# Substitutions in a nanobody against a Micromonospora sigma factor

The site on this target, a Sigma-70 family RNA polymerase sigma factor from Micromonospora, poses a problem of mixed chemistry. Its helices and loops present leucines and aromatic rings alongside acids and arginines, so a binder must cover nonpolar surface while accommodating nearby charges.

Target sequence: MIRNSSAVARAATHSPEPTPAELEATFAAFCDENFLRVERHLRARCADRNLVDEAVQETFITARAKWAQIRGFDQPLAWVLKTARYKLQGQQSRRNRTNTTMTDLDTVPPEFITQPTDPREADELLVAWLQQLPPRQAEVFVLFLDGWRDLDIAKMLGLAHTTVRAYKQQARQHLQRLAEQAGFNKPTTGRSS

Starting nanobody: EVQLVESGGGLVQPGGSLRLSCAASGRIFSILGLGWYRQAPGKGRELVAGIIRYADETGYADSVKGRFTISRDNAKNTLYLQMNSLRPEDTAVYYCAFSSLFLLDGRLLGPEYWGQGTLVTVSS

A model of the two together, with the target as the first chain:
């Protein structure tokens, strides 16, 4: 039996329409919480900061324009991440058609030897580590970090479910080696009996 | 500024249970790992349990596996530790910690934020 009248749970309640001020405030809070997550997602798969910055900007402009609708989704971030991937692919396609080769211009070298002193430095270190992974592994791992289930990741990236699981494990092992090289993964636990 | 406040500690008999809470306030933009540490009298601080902020990946110290359960409520920026079957050796000050770096075995790498701690005493 197919149900055509299914309603989203939020649509089943009688709620006041949000004011323009409420829409702006909730969008600002969403951006404040999620801007770095979206940026990290794109930077993990593209070292060209200009392309990433442009795609991120286009994504949030689009999200703002559609915010009244998107804020009602079960996972607004999922829509935003899919939109960001689409925007970046469009930017890369335009770059390729002009036959312009982008090197690692503007790539920040991984010069962090000591523990980061603030959240921005910590985020840059994580991005630098993700960019050292094979690109498909980095994509899988960032989606995992954002809470996507393996089956959804497989559908988004066109991979088998077993491949997603393998890429997660390989990314974990690589990140563990990078953490050891940077001095983070020190044994500190005593065994209790 | 980010502040972490633990609650739920106290005195309990062996075999008893407690649930610790850690409420976070402030902006935690890049935090990806949440965890509990403990420090027994005269000992160093040790990892108890960790969880990824947005995923259901957890890790536990061997001494607490099967007895303790870490969980979080991201809407409230709150971290929990359910402690069951408590033993005298679980007596410690328990700290919550938030970190931008982590391992999938639940270890937080260089936690940037720590709570003040809540005392748990297990005695007969």
């Amino acid at each position: 039996m197919i149900r055509n009248s299914s309603a989203v749970a939020r649509a089943a309640t009688h709620s006041p329409e949000p004011t323009p001020a409420e829409l702006e405030a909730t969008f600002a809070a969403f951006c404040d919480e999620n801007f770095l997550r979206v940026e990290r997602h794109l930077r993990a798969r593209c070292a060209d900061r200009n392309l990433v910055d442009e795609a991120v900007q286009e994504t949030f402009i689009t999200a703002r324009a559609k915010w009244a609708q998107i804020r009602g989704f079960d996972q607004p971030l999922a829509w935003v991440l899919k939109t960001a991937r689409y925007k970046l692919q469009g930017q890369q396609s335009r770059r390729n058609r002009t036959n312009t080769t982008m090197t690692d211009l503007d790539t920040v070298p991984p010069e962090f030897i000591t523990q980061p002193t603030d959240p921005r430095e910590a985020d840059e270190l994580l991005v630098a580590w993700l960019q050292q992974l094979p690109p498909r592994q980095a994509e899988v791992f960032v989606l995992f970090l954002d809470g996507w289930r393996d089956l959804d990741i497989a559908k988004m990236l066109g991979l088998a479910h077993t491949t997603v699981r393998a890429y997660k494990q390989q990314a974990r092992q690589h990140l563990q080696r990078l953490a050891e090289q940077a001095g983070f993964n020190k044994p500190t636990t005593g065994r209790s009996s | 500024e980010v502040q972490l406040v633990e609650s739920g500690g106290g005195l309990v008999q062996p075999g008893g249970s407690l649930r610790l809470s850690c409420a976070a306030s402030g902006r935690i933009f890049s935090i990806l790992g949440l965890g509990w540490y403990r420090q027994a009298p005269g000992k160093g601080r040790e990892l108890v349990a960790g969880i990824i902020r947005y995923a259901d990946e957890t890790g536990y110290a061997d001494s607490v596996k099967g007895r303790f359960t870490i969980s979080r409520d991201n809407a409230k920026n709150t971290l929990y530790l359910q402690m069951n079957s408590l033993r005298p050796e679980d007596t410690a000050v328990y700290y919550c910690a938030f970190s931008s770096l982590f391992l999938l075995d639940g270890r937080l790498l260089g936690p940037e934020y720590w709570g003040q701690g809540t005392l748990v005493t297990v005695s007969s």

Nothing here is measured: all structures and effects on binding are model predictions. Residues are numbered sequentially along each chain, without an antibody numbering scheme. Each trial makes substitutions in the binder's working design, the best version so far.

## Trial 1: leucine 101 to valine, leucine 104 to aspartate

The Val101/Asp104 variant is predicted to be a weaker binder than the starting design, which remains the working design. In CDR3, Leu101 lies against target Leu126, Trp129 and Phe184, and Leu104 against target Phe141 and Arg172. The variant has no reliable pose. Valine may fall short of its partners, and aspartate, despite the nearby arginine, may be costly to bury beside a ring.

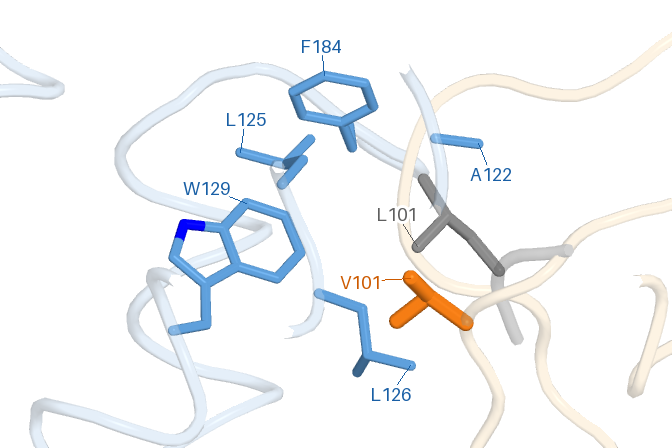
Leucine 101 to valine near target Leu126, Trp129 and Phe184, with the old side chain gray, the new one orange and target residues blue. Only one of the repeated predictions is pictured each time, with dashes for its possible hydrogen bonds; the text follows the consensus of the predictions, so the two can differ.

## Trial 2: phenylalanine 29 to lysine, arginine 107 to aspartate, leucine 109 to phenylalanine

With these substitutions, predicted affinity increases, and all three are carried forward. In CDR1, Phe29 meets target Asp32 and Leu36, whereas Lys29 meets target Asp32 and Glu33, a plausible charge match. In CDR3, position 107 trades a glancing touch on target Asn185 for contact with Pro187, and Phe109 adds target Leu125 and Trp129 to leucine's contact with Phe184. The pose also shifts, so no single substitution can take the credit.

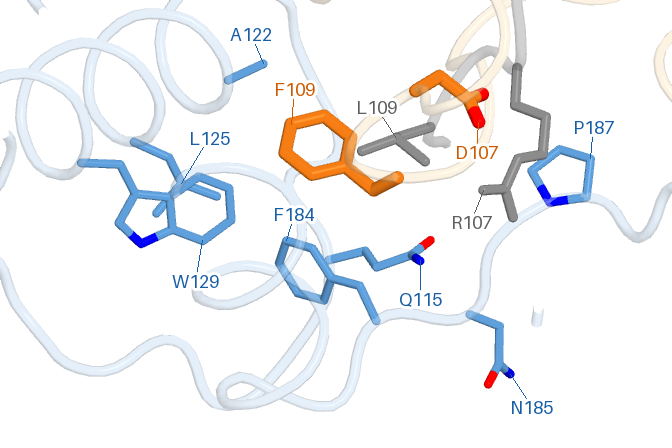
Leucine 109 to phenylalanine and arginine 107 to aspartate, with target Leu125, Trp129, Phe184 and Pro187.

## Trial 3: alanine 55 to phenylalanine, aspartate 107 to leucine

Set against the working design, this variant's computed affinity comes out far behind. Ala55 in CDR2 only grazes target Phe144 and Gly147, and Asp107 rests on target Pro187. The model cannot place the variant with confidence. A ring may be too bulky for position 55, though Leu107 could contribute.

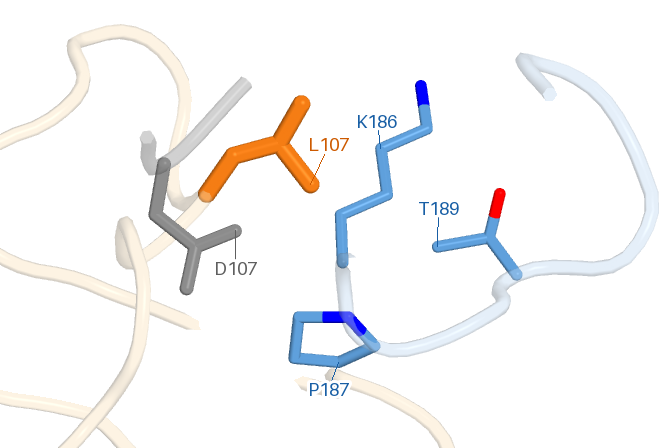
Aspartate 107 to leucine, overlaid on the earlier pose near target Lys186, Pro187 and Thr189.

## Trial 4: leucine 32 to glycine, serine 100 to arginine, tyrosine 113 to lysine

The predicted verdict on this variant is strongly detrimental. In the working design, CDR1's Leu32 leans on target Arg40, while in CDR3 Ser100 skims target Pro119 and Ala122 and Tyr113 covers that proline. No dependable pose remains. Losing the leucine and tyrosine surfaces while adding long cations near nonpolar residues is a plausible cause.

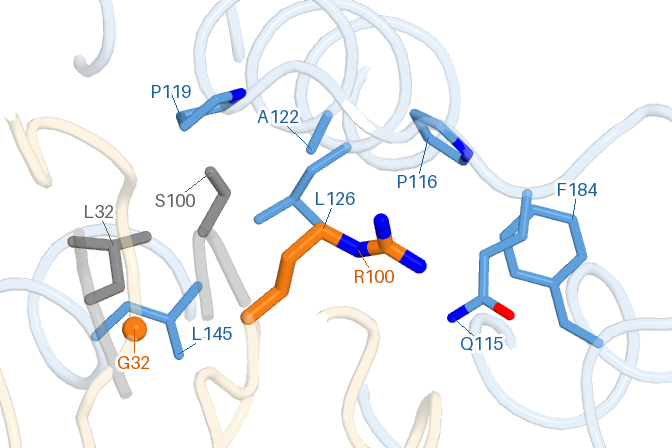
Serine 100 to arginine and leucine 32 to glycine, with target Pro119, Ala122, Leu126 and Leu145.

## Trial 5: isoleucine 52 to leucine, glutamate 112 to glutamine

The Leu52/Gln112 variant is predicted to be a much stronger binder and becomes the working design. In CDR2, leucine keeps isoleucine's contact with target Phe144. In CDR3, Glu112 barely reaches target Pro116 and Ala122, whereas Gln112 hydrogen-bonds to the Pro116 backbone and lies along target Thr117 and Pro119. An amide can donate a hydrogen bond where a carboxylate cannot, which may explain the gain, although Leu52 and a shift in pose accompany it.

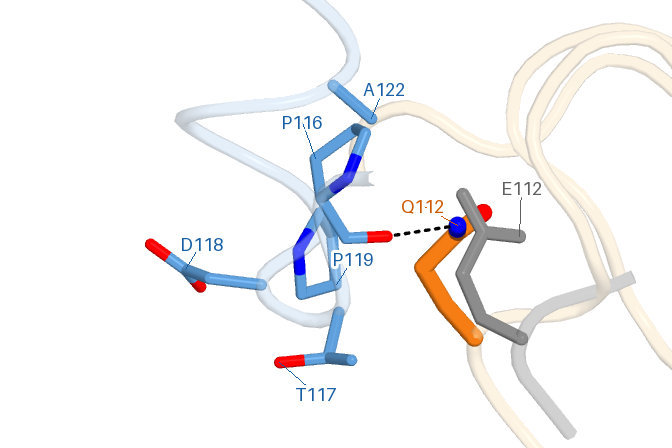
Glutamate 112 to glutamine beside target Pro116, Thr117 and Pro119.

## Trial 6: tyrosine 54 to valine, alanine 55 to leucine, glycine 110 to lysine

As a result of these substitutions, modelled affinity decreases sharply. Tyr54 in CDR2 hydrogen-bonds to target Glu33 and rests against Arg37 and Asp146; Ala55 sits lightly by target Phe144, and Gly110 in CDR3 by target Gln115. The variant's placement is uncertain. Valine offers neither tyrosine's hydroxyl nor its reach, and the other two substitutions may crowd their surroundings.

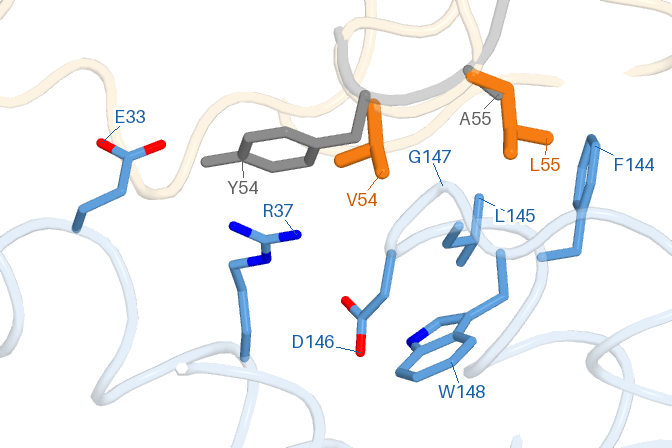
Tyrosine 54 to valine and alanine 55 to leucine, overlaid on the earlier pose near target Glu33, Arg37, Phe144 and Asp146.

## Trial 7: alanine 55 to phenylalanine, glutamine 112 to leucine

This variant's predicted affinity falls far behind the working design's, and no convincing pose emerges. Leucine cannot make Gln112's side-chain hydrogen bond to the backbone of target Pro116. Phe55, replacing the small alanine by target Phe144, also appears in trial 3, so its bulk is an equally reasonable suspect.

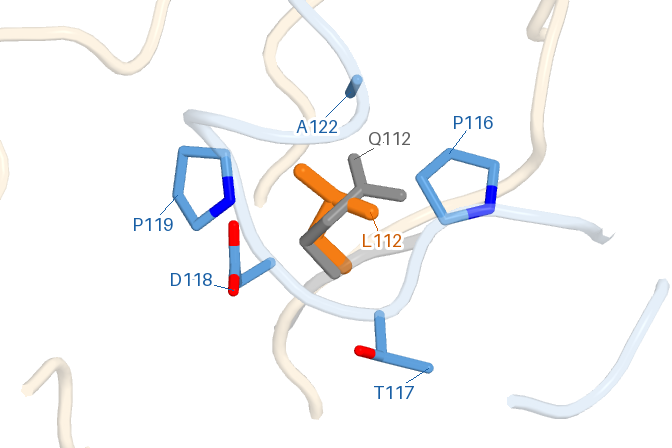
Glutamine 112 to leucine near target Pro116, Thr117 and Pro119.

## Trial 8: lysine 29 to serine, phenylalanine 109 to leucine

The model rates this pair beneficial to binding, and both substitutions are kept. Lys29 by now only brushes target Leu36 and Pro119, and Ser29 is similarly peripheral, near target Asp32 and Leu36. Phe109 has a backbone hydrogen bond to target Gln115 and contacts Ala122, Leu125, Leu126, Trp129 and Phe184, while the restored leucine just skims target Gln115, Trp129 and Ala179. Binder Gln112 gains target Ala122, but overall the contacts do not explain the improvement.

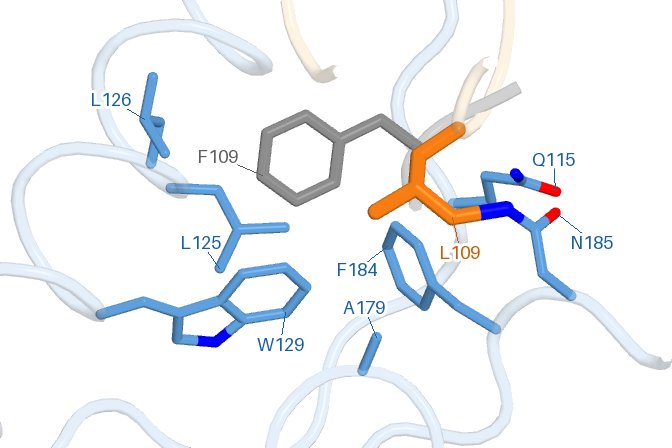
Phenylalanine 109 to leucine among target Gln115, Trp129, Ala179 and Phe184.

## Trial 9: tyrosine 54 to lysine, serine 100 to arginine, leucine 101 to aspartate

This variant is expected to be a much weaker binder than the working design, and it has no trustworthy pose. Lysine removes the Tyr54 ring from target Arg37 and Asp146, and arginine replaces a serine that hardly touches the target around Pro119. Aspartate puts a charge where Leu101 meets target Leu126 and Phe184, probably an expensive place to shed water.

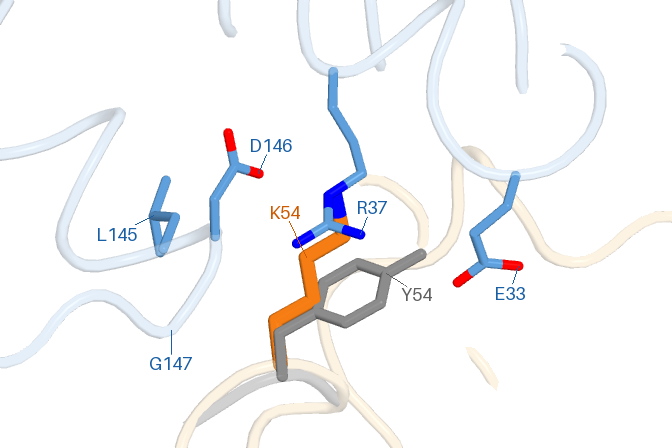
Tyrosine 54 to lysine, overlaid on the earlier pose near target Glu33, Arg37 and Asp146.

## Trial 10: serine 100 to isoleucine, aspartate 107 to isoleucine

With the two isoleucines, predicted affinity holds about level, so the working design is unchanged. Ile100 turns serine's faint contacts into firm packing on target Pro119, Ala122 and Asp123. Ile107, like the aspartate, stays loosely near target Asn185, and also brushes Phe184. Binder Gly110 gains a backbone hydrogen bond to target Gln115, yet the added contacts bring no clear advantage.

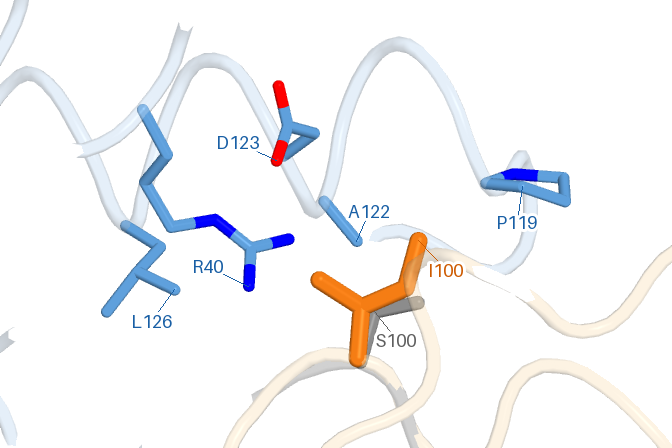
Serine 100 to isoleucine beside target Pro119, Ala122 and Asp123.

## Trial 11: leucine 52 to glutamine, glutamate 57 to aspartate

The computed affinity of this CDR2 variant comes out far behind the working design's. Both positions still touch target Phe144, but Glu57's salt bridge to target Arg172 disappears, presumably because aspartate is a methylene shorter. Gln52 also offers the ring a more polar partner. New contacts from binder Leu32 to target Leu145 and binder Leu109 to target Leu126 evidently do not compensate.

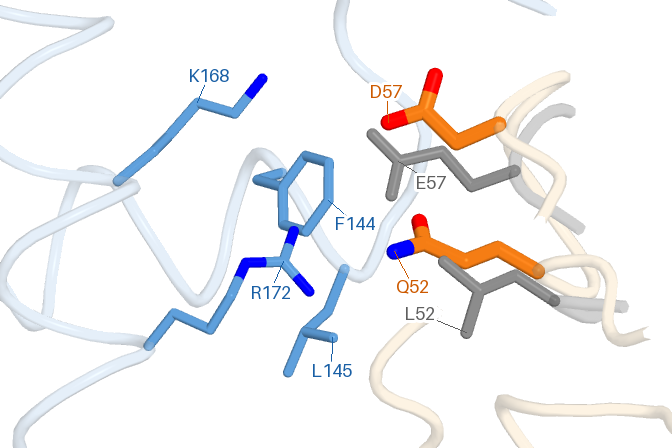
Glutamate 57 to aspartate and leucine 52 to glutamine, with target Phe144 and Arg172.

## Trial 12: alanine 55 to valine, serine 100 to isoleucine, aspartate 107 to isoleucine

The predicted verdict is beneficial, and all three substitutions enter the working design. Val55 settles against target Phe144, which alanine only grazes, while binder Glu57 leaves that ring. Ile100 again covers target Pro119, Ala122 and Asp123, and Ile107 now rests on target Asn185. Binder Ser30 gains a backbone hydrogen bond to target Arg40.

Only Val55 separates this variant from trial 10, so it earns the credit in this background. Valine seems to fill a space that leucine and phenylalanine may overfill.

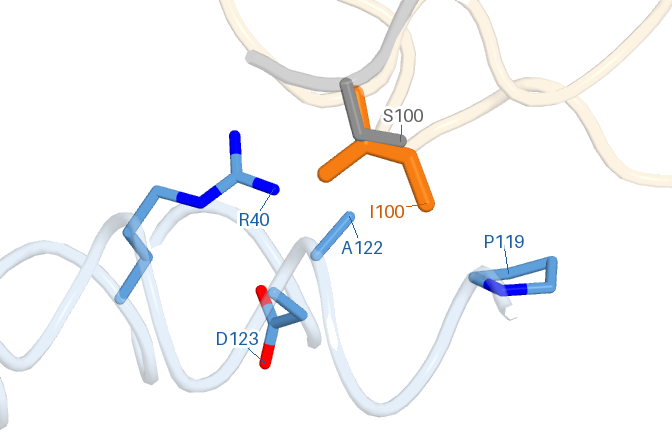
Serine 100 to isoleucine with target Arg40, Pro119, Ala122 and Asp123.

## Trial 13: leucine 32 to valine, tyrosine 54 to tryptophan

The Val32/Trp54 variant is modelled as a weaker binder and is set aside. Val32 keeps target Leu145 but loses Arg40. Trp54 spreads over target Glu33, Arg37, Leu145 and Asp146 without tyrosine's hydrogen bond to Glu33. Binder Phe102 also loses target Leu126, Phe141 and Leu145, suggesting that these changes disturb CDR3 packing.

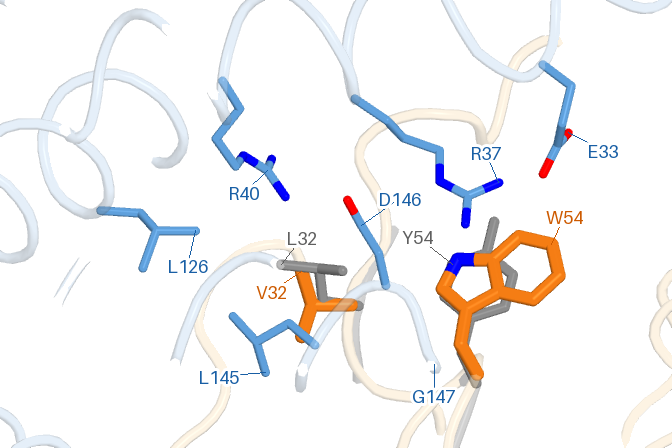
Tyrosine 54 to tryptophan and leucine 32 to valine, with target Glu33, Arg37, Arg40 and Leu145.

## Trial 14: leucine 52 to arginine, leucine 108 to phenylalanine

As a result of this pair, predicted affinity decreases, and neither substitution is kept. Arg52 retains leucine's contact with target Phe144 and hydrogen-bonds to the backbone there and at Leu145. Unlike Leu108, which has no stable partner, Phe108 in CDR3 reaches target Pro187 and makes a backbone hydrogen bond to Gln115. However, the pose shifts, separating binder Val55, Glu57 and Leu101 from target Phe144, Arg172 and Phe184 respectively. Those losses apparently outweigh the gains.

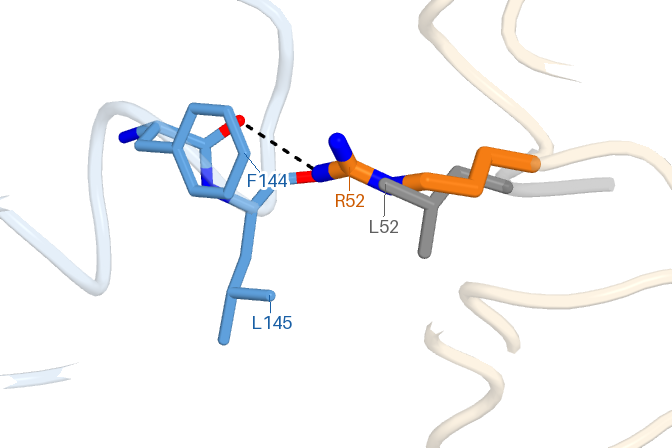
Leucine 52 to arginine beside target Phe144 and Leu145.

## Trial 15: tyrosine 54 to lysine, phenylalanine 102 to lysine, aspartate 105 to serine

Against the working design, this variant's predicted affinity comes out far behind, with no reliable pose. The substitutions remove Tyr54, which hydrogen-bonds to target Glu33, and CDR3's Asp105, which hydrogen-bonds to target Gln176. They also put a charge where Phe102 nestles among target Leu126, Phe141, Leu145 and Leu175. Any of these could be responsible.

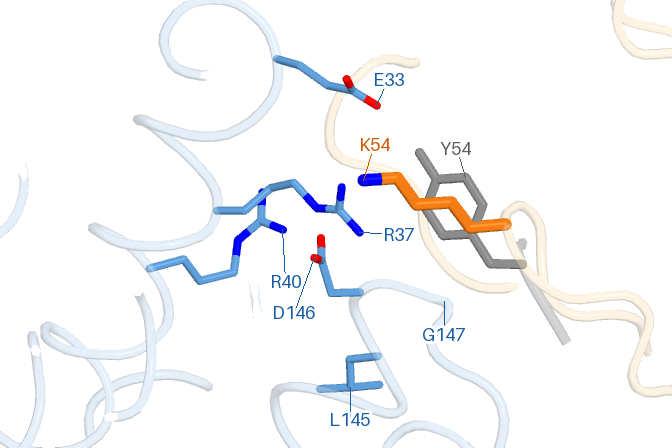
Tyrosine 54 to lysine near target Glu33, Arg37 and Asp146.

## What this target wants from a binder

The best design comes from trial 12. It has a confidently modelled interface and is predicted to bind much more strongly than the start, from which it differs by Ser29, Leu52, Val55, Ile100, Ile107 and Gln112.

Final sequence: EVQLVESGGGLVQPGGSLRLSCAASGRISSILGLGWYRQAPGKGRELVAGILRYVDETGYADSVKGRFTISRDNAKNTLYLQMNSLRPEDTAVYYCAFSILFLLDGILLGPQYWGQGTLVTVSS

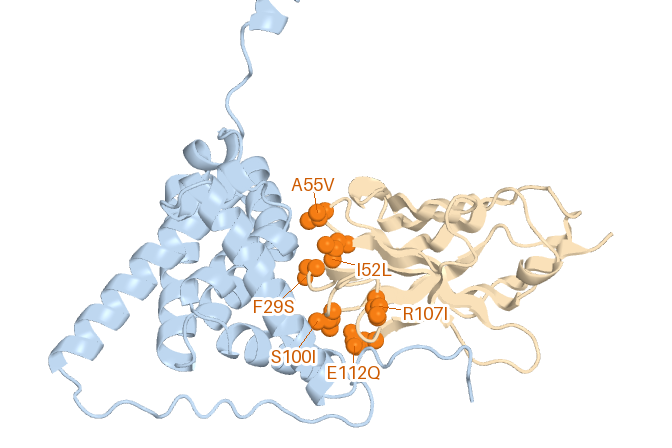
The final complex, with the target pale blue, the binder pale orange and side chains that differ from the start as orange spheres.

The predictions favor a nonpolar CDR3 center, with binder Leu101, Phe102, Leu104 and Leu109 covering target Leu126, Trp129, Phe141, Leu145, Leu175 and Phe184. They also favor modest aliphatic side chains at binder positions 52 and 55 against target Phe144, and leucine at 32 reaching target Arg40 and Leu145. Isoleucine is accommodated at binder positions 100 and 107.

Around this center, the favored polar groups have the reach and bonding chemistry to suit their partners: binder Tyr54 for target Glu33, Glu57 for target Arg172, Asp105 for target Gln176, and Gln112 for the backbone of target Pro116.

The predictions argue against charges in the nonpolar center, arginine at 100, anything bulkier than valine at 55, replacing Tyr54 and shortening Glu57. These cautions rest on combined substitutions, so individual blame remains an inference.